A helical surface that mixes nonpolar side chains with acidic and basic ones poses a chemical problem: a binder has to cover the greasy parts without stranding the charges beside them. Here the surface belonged to a CID domain-containing protein from Caenorhabditis japonica, and the binder was a 117-residue nanobody. All structures were modelled, and every effect on binding described below came from calculation, not from experiment.

Target sequence: MLLKSAISAGTDEKRVALFYVMNDVVQKAKMKHADMLIPAFQPAVLTAVGIGRKQDKVKLVMKRCIQIFKSRNVFSPASITAMENLLGAF

Starting nanobody: QVQLQESGGGLVQPGGSLRLSCAASGFTFEDYHYRWYRQAPGEEREFVAFILMKVNFTNYADSVKGRFTISRDNGKNTLYLQMNSLKPEDTAVYFCVASRLEGDDSWGQGTQVTVSS

A model of the two together, with the target as the first chain:
């Protein structure tokens, strides 16, 4: 339902909403130990960070999400470093 | 986890209005994204509305667009669902759901909305 709305949207706000949905999917996958699927989300995370880093409120939420990724080993250290560098707030 | 308490349900005639409230307690209210779901007897739960707190993004099911409005009051840690032009098919138990960035969900216990002549 949320993915359907985000797919039909062409605005930065809706693309950032897709990031929140993607984060929810990734975090729930980690809780269920479905780790094999998580690396496939890295390109989508980087794309969303590139869009969202332009809005200060969104940048702060993305920073928090990346910190959680790091603390829970959701993505590899190399992937986390790439996300942090692109966001530019670390 | 956050604790959620819905209120504001009741009996209303078709065309009427109700305002549902969802009081949240726990961690910072803004660190969650929130949804309203509803469930009619014998049916699966249905998405109603979604709000992202940090960017004022909202989204609605097609069946409620233009009639329902999700909003918030950060000072009271309270989420609202304004329901206008109510129809008998809006009759359901309405649930507030909060999701943390860590992925866990918290559900309220629900509030009954009945739209009947």
């Amino acid at each position: 339902m949320l993915l359907k709305s985000a797919i039909s949207a062409g605005t930065d706000e809706k693309r950032v909403a897709l990031f929140y949905v993607m984060n929810d999917v990734v975090q729930k996958a980690k809780m269920k130990h479905a780790d094999m699927l998580i690396p496939a989300f890295q390109p989508a995370v980087l794309t969303a960070v590139g869009i969202g880093r332009k809005q200060d409120k969104v940048k702060l939420v993305m920073k928090r999400c990346i910190q959680i990724f790091k603390s829970r080993n959701v993505f590899s250290p190399a992937s986390i470093t790439a996300m942090e560098n692109l966001l530019g707030a670390f | 986890q956050v604790q959620l308490q819905e209120s504001g349900g009741g009996l209303v005639q078709p065309g009427g209005s109700l305002r549902l409230s969802c009081a949240a307690s726990g961690f910072t209210f803004e660190d969650y994204h929130y949804r309203w779901y509803r469930q009619a007897p014998g049916e699966e739960r249905e998405f109603v509305a979604f709000i992202l707190m940090k960017v004022n993004f909202t989204n609605y099911a097609d069946s409620v667009k233009g009639r329902f409005t999700i909003s918030r009051d950060n000072g009271k840690n309270t989420l609202y669902l304004q329901m206008n032009s109510l129809k008998p098919e809006d009759t359901a138990v309405y649930f507030c759901v909060a999701s943390r960035l860590e992925g866990d969900d918290s559900w309220g216990q629900g509030t009954q909305v009945t739209v009947s002549s």

Residues are numbered sequentially along each chain, not by an antibody scheme, and every swap was in the nanobody. Initially, its CDR2 loop lay against target E13, K14, A17, Y20 and V61, while CDR3 reached from target Y20 and K28 across to I68 and R72.

## Variant 1: F57Q

The CDR2 swap F57Q underperformed the starting design in silico by a wide margin. The phenyl ring had rested on target E13, K14 and A17, whereas the glutamine variant could not be placed reliably. A polar amide may have covered this patch less well.

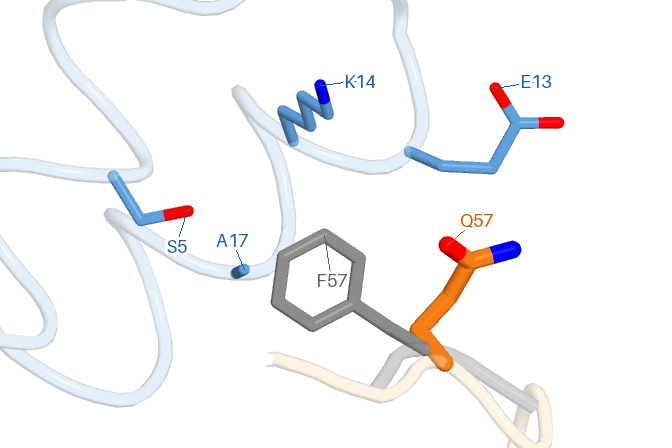
F57Q overlaid on the earlier pose near target E13, K14 and A17, with the old side chain gray, the new one orange and target residues blue. These views use one predicted model apiece and draw its polar contacts as dashes; the discussion ignores those that don't recur across predictions.

## Variant 2: L101R and G103D

Together, L101R and G103D in CDR3 underperformed heavily. L101 had contacted target Y20, V61, R64 and C65, and the G103 backbone had hydrogen-bonded to target K28. No dependable pose emerged. Charge in the leucine's largely nonpolar site was a plausible cause, although the swaps were not separated.

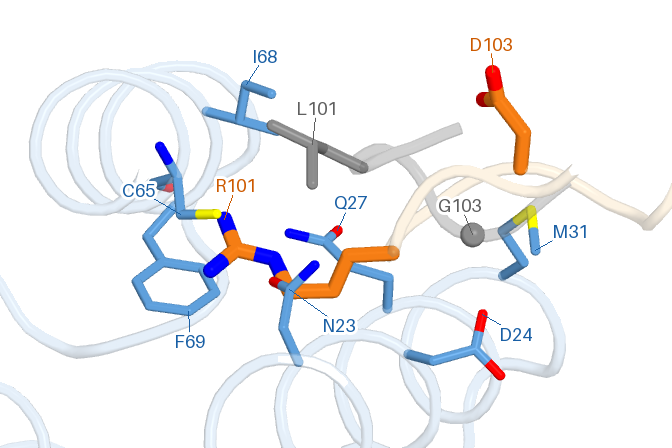
L101R and G103D overlaid on the earlier pose near target N23, D24, C65 and I68.

## Variant 3: F57L

F57L also fell far below the starting design in silico. Leucine kept the hydrophobic character of this CDR2 position but yielded no convincing complex, suggesting that greasiness alone could not replace the ring against target E13, K14 and A17.

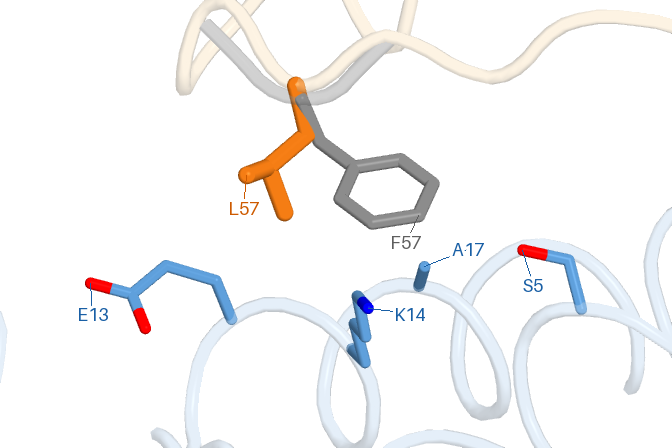
F57L overlaid on the earlier pose near target E13, K14 and A17.

## Variant 4: F57I

With F57I, the nanobody again underperformed severely. Its placement was uncertain, so the branched side chain's contacts could not be compared with those of the flat ring.

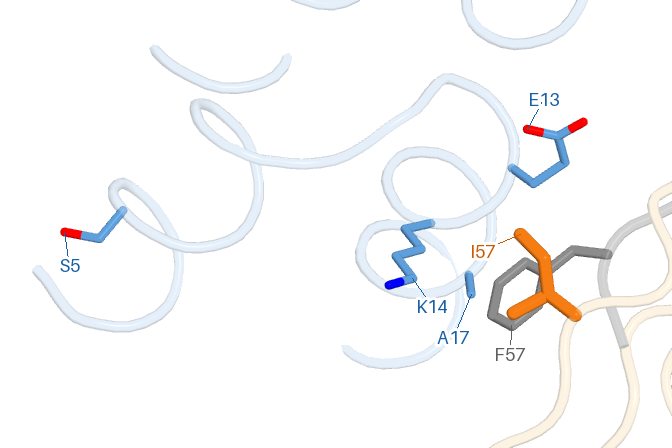
F57I beside target E13, K14 and A17.

## Variant 5: L52V and K54I

The CDR2 pair L52V and K54I outperformed the starting design in silico and became the best design so far. V52 kept the leucine's contacts with target A17 and Y20. K54 had touched target V61, whereas I54 lay against Y20, K57 and V58, plausibly a better setting for a hydrocarbon than for another positive charge.

Elsewhere, nanobody D31 gained a salt bridge to target R64, while nanobody H33 and F50 met target D24 and V21, respectively. Neither swap could be credited alone.

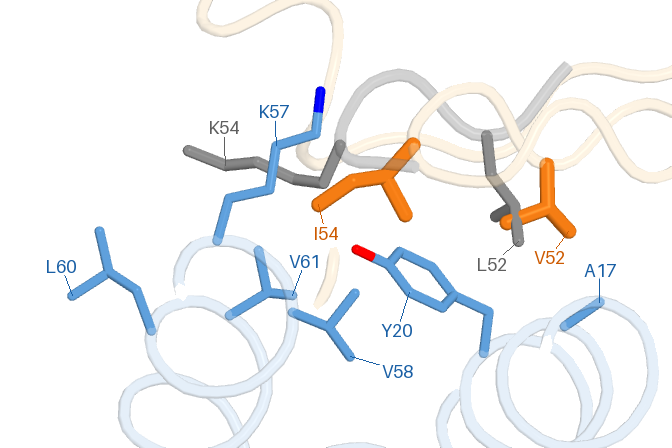
L52V and K54I among target A17, Y20, K57, V58 and V61.

## Variant 6: S99T

S99T in CDR3 outperformed the best design so far and was carried forward. Serine had only grazed target D24 and K28; threonine, larger by a methyl group, packed against D24. Nanobody H33 gained contact with target Y20 as L101 lost it, and nanobody E102 settled against target R72. Nanobody R35 also no longer sat close to the like-charged target K28. The benefit may have come from this wider adjustment.

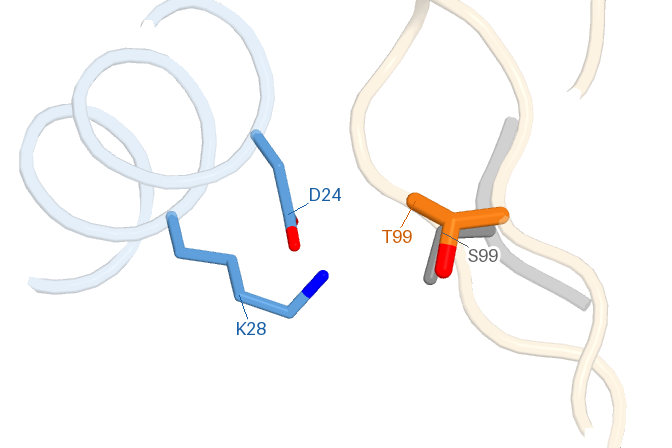
S99T beside target D24 and K28.

## Variant 7: R100D and D105E

Combining R100D and D105E in CDR3 gave a variant that outperformed in silico and became the new best design so far. R100 had lacked a stable contact, and D100 only brushed target N23. D105 had formed a salt bridge with target K28 but lay near the acidic D24. The longer E105 kept the bridge, packed against K28 and no longer crowded D24, which probably eased repulsion.

New hydrogen bonds joined nanobody H33 to target D24 and the L101 backbone to target Q27. The two swaps' shares of the gain remained unresolved.

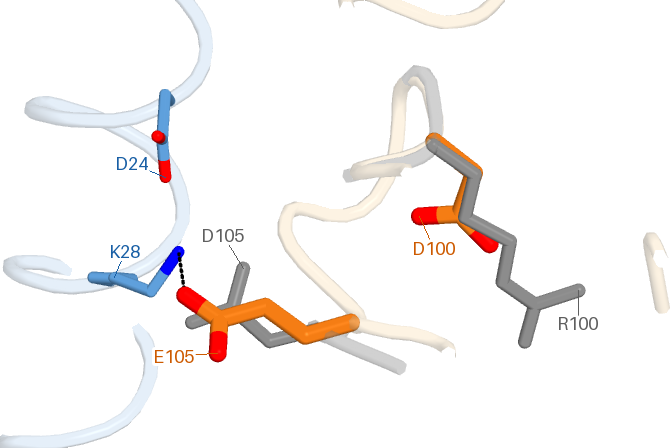
R100D and D105E with target D24 and K28.

## Variant 8: N56L and F57Q

N56L with F57Q, both in CDR2, underperformed the best design so far. Position 56 made no lasting target contact as either residue, and Q57 touched target E13, K14 and A17 just as phenylalanine had. The contacts did not explain the decline.

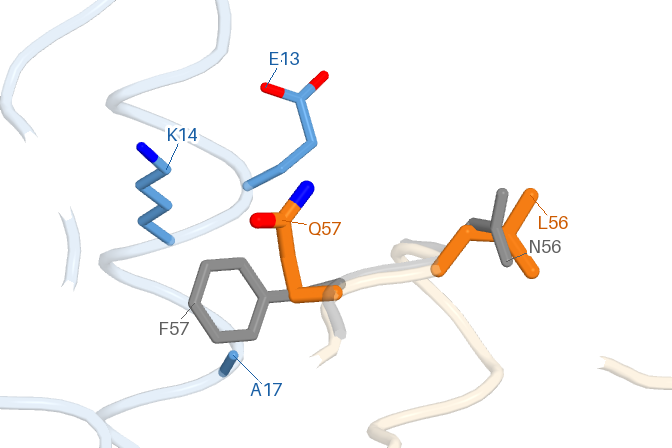
N56L and F57Q with target E13, K14 and A17.

## Variant 9: Y32R and E102Y

Y32R in CDR1 and E102Y in CDR3 jointly underperformed in silico. Position 32 stayed marginal to target Y20. Y102 preserved the packing on target I68 and R72 and the backbone hydrogen bond to R72, but removed a negative charge beside that arginine. The nanobody also lost the H33 bond to target D24 and the L101 contact with target I68, either of which may have mattered.

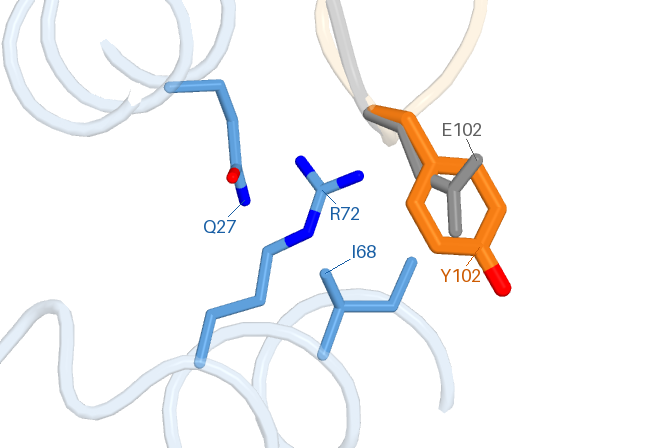
E102Y near target Q27, I68 and R72.

## Variant 10: T99G and E102F

The CDR3 swaps T99G and E102F underperformed by a large margin. Glycine gave up what had become a light touch on target D24 and K28, while F102 retained the glutamate's contacts. Nanobody H33 lost its packing on target Y20 and its bond to D24, L101 lost its bond to target Q27, and nanobody R35 again neared target K28. A more flexible loop may have disturbed these neighbours, though the lost charge could also have contributed.

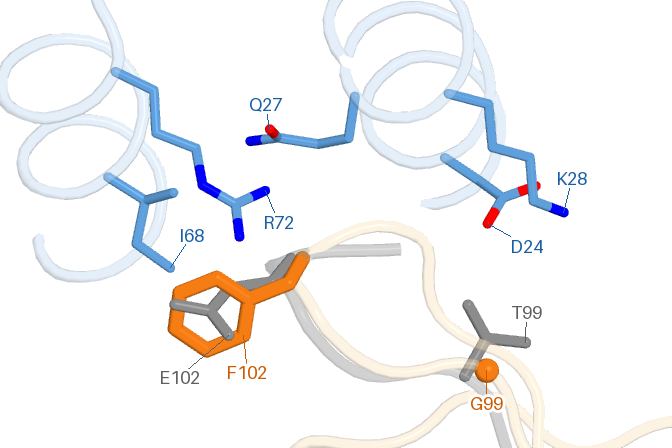
T99G and E102F near target D24, K28, I68 and R72.

## Variant 11: F57Q

F57Q alone performed about level with the best design so far and was not adopted. Glutamine maintained the contacts with target E13, K14 and A17. Unlike the starting design, this background tolerated the swap, perhaps because the interface was better supported elsewhere. The result also pointed to N56L as the liability in variant 8, at least alongside Q57.

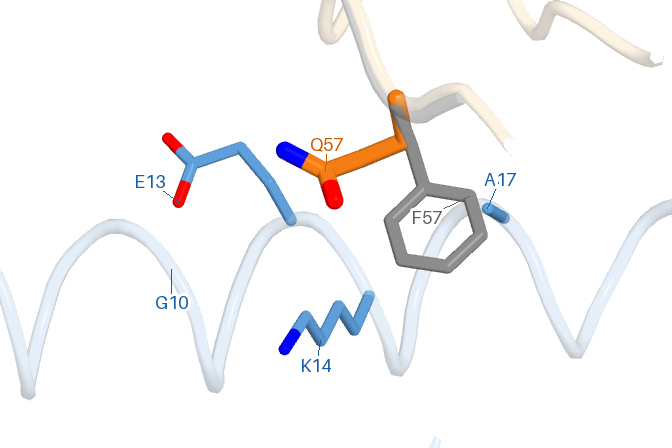
F57Q beside target E13, K14 and A17.

## Variant 12: V55Y and L101D

V55Y in CDR2 together with L101D in CDR3 underperformed drastically in silico. V55 had rested on target E13 and V16, and L101 on target V61, R64, C65 and I68. The variant had no reliable pose. Burying a carboxylate in the leucine's place was probably costly, and the bulky tyrosine may have clashed as well.

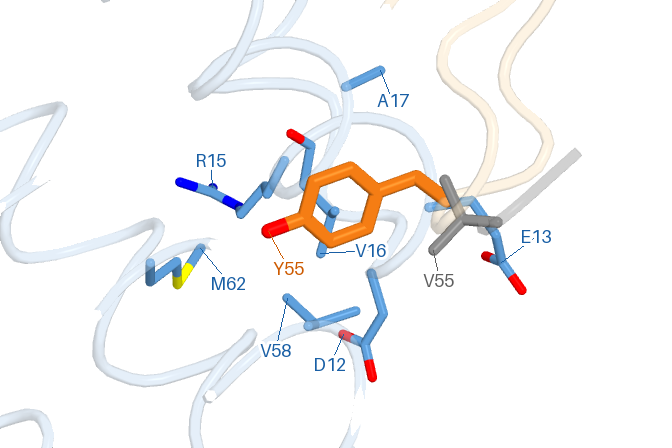
V55Y overlaid on the earlier pose near target E13, V16 and A17.

## Variant 13: Y32L and L101V

Pairing Y32L in CDR1 with L101V in CDR3 left the nanobody underperforming badly. L32 lost the faint contact with target Y20. The shorter V101 kept target C65 and the backbone bond to N23 but lost V61, R64, I68 and the bond to Q27, suggesting that this site needed reach as well as hydrophobicity. Nanobody E30 gained a salt bridge to target K57, but its backbone bond to target Y20 disappeared, as did the H33 bond to target D24.

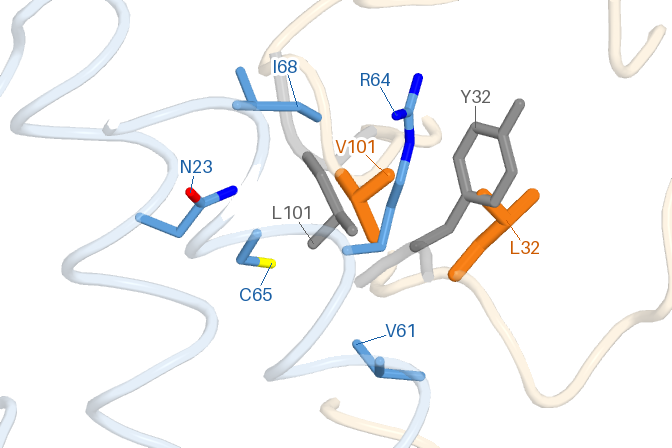
Y32L and L101V with target N23, V61, R64, C65 and I68.

## Variant 14: M53P

M53P in CDR2 roughly matched the best design so far in silico and was not kept. Neither residue engaged the target consistently, and the loop apparently accommodated proline's rigid backbone.

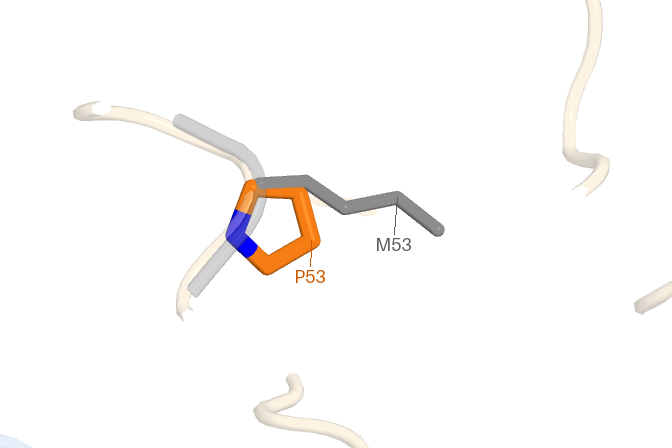
M53P, with no target residue close enough to be drawn.

## Variant 15: E30F

The CDR1 swap E30F underperformed. The backbone hydrogen bond to target Y20 survived, so the contacts offered no explanation. Removing an acid near the basic target K57 and R64 may have weakened longer-range attraction.

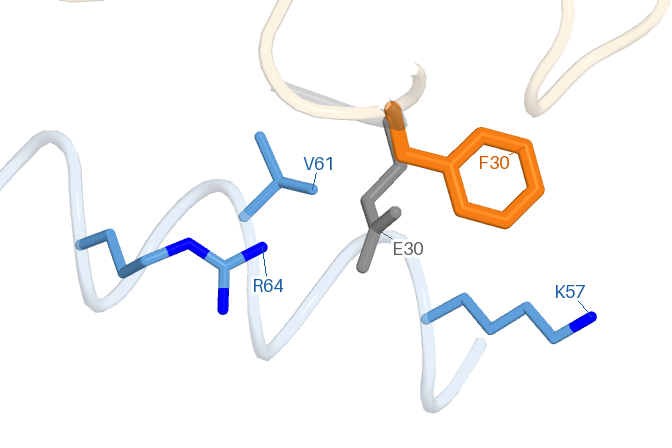
E30F near target K57, V61 and R64.

## Variant 16: V52I and G103P

V52I in CDR2 plus G103P in CDR3 underperformed sharply in silico. V52 had contacted target A17 and Y20, and the G103 backbone had bonded to target K28, but the new complex could not be modelled with confidence. Proline restricts backbone shapes open to glycine and seemed the likelier cause, though neither swap was tested alone.

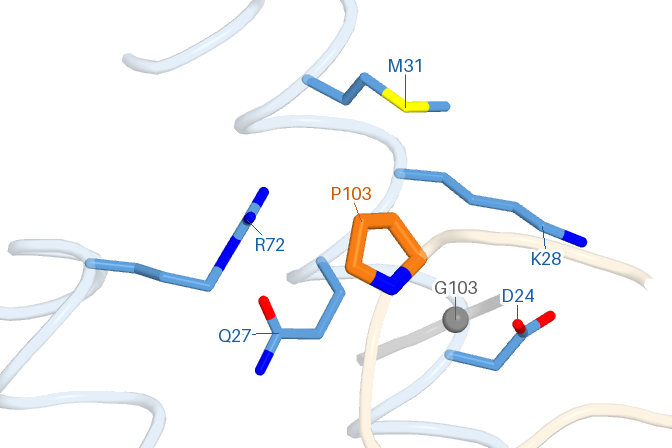
G103P near target D24, Q27, K28 and R72.

## Variant 17: D31I and I54M

A large underperformance followed D31I in CDR1 and I54M in CDR2, and no trustworthy pose was found. Isoleucine could not form the D31 salt bridge to target R64, while flexible methionine may have fitted target Y20, K57 and V58 less snugly than I54. Either could have been responsible.

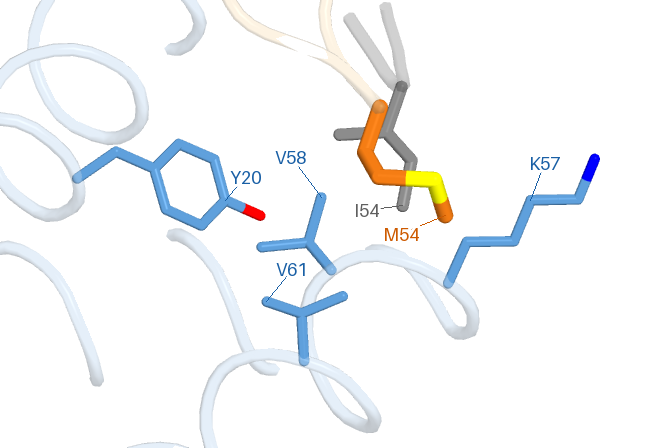
I54M among target Y20, K57, V58 and V61.

## Variant 18: F57L

F57L greatly underperformed the best design so far in silico. As in variant 3, replacing the CDR2 ring on target E13, K14 and A17 with leucine left the pose uncertain. Since glutamine was tolerated in this background, shape may have mattered more than hydrophobicity.

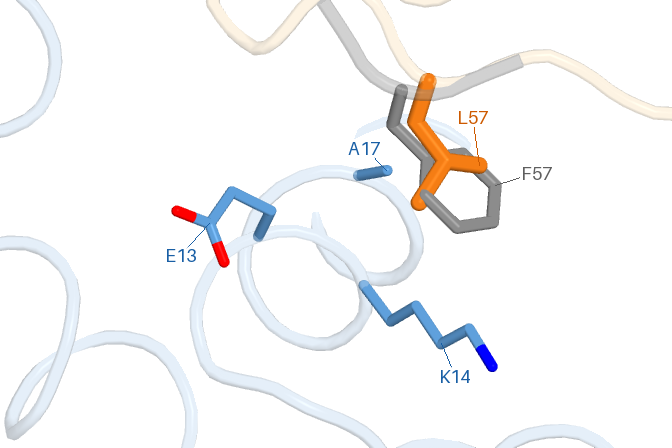
F57L beside target E13, K14 and A17.

## Variant 19: F57I

F57I underperformed, though less severely than on the starting design. I57 retained target E13, K14 and A17, and nanobody V55 gained A17, but L101 lost target I68. The branched side chain may have shifted the nanobody at the expense of CDR3.

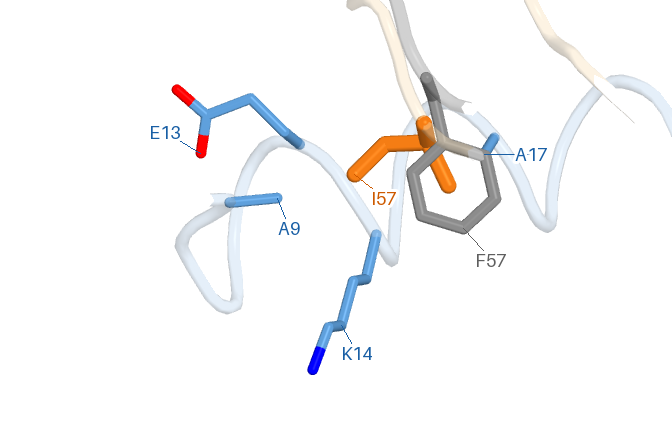
F57I beside target E13, K14 and A17.

## Final design and site preferences

The best design overall was variant 7, carrying L52V, K54I, S99T, R100D and D105E. It far outperformed the starting design in silico, and its interface was predicted with confidence.

Final nanobody: QVQLQESGGGLVQPGGSLRLSCAASGFTFEDYHYRWYRQAPGEEREFVAFIVMIVNFTNYADSVKGRFTISRDNGKNTLYLQMNSLKPEDTAVYFCVATDLEGDESWGQGTQVTVSS

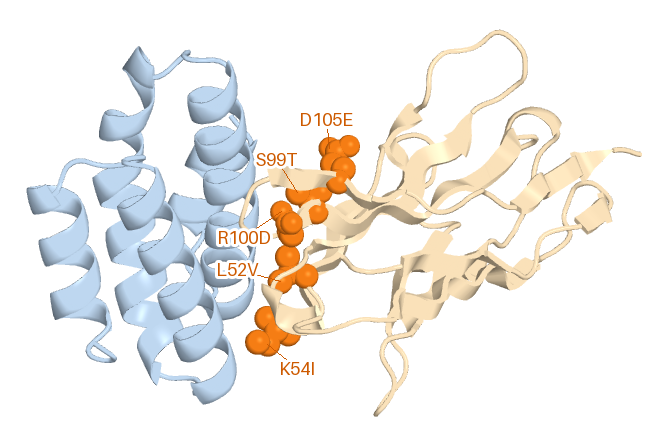
The final complex, with the target pale blue, the nanobody pale orange and side chains that differ from the start as orange spheres.

The predictions favored a nonpolar core. In CDR3, leucine at 101 spanned target V61, R64, C65 and I68. In CDR2, compact V52 and I54 flanked target Y20, supported by F50 and V55. Phenylalanine was the most dependable cover for target E13, K14 and A17 at position 57, where glutamine matched it only in the improved background.

Around that core, the models favored acids facing the target's basic residues: D31 at R64, E102 beside R72, E105 at K28, and E30 near K57. They also favored threonine at 99, glycine at 103 and the hydrogen bond from H33 to target D24.

The predictions argued against leucine or isoleucine at 57 and phenylalanine at 30. On the weaker evidence of paired swaps, they also disfavored a charged or shorter residue at 101, replacing G103, leucine at 56, and trading the acids at 31 or 102 for hydrophobic side chains.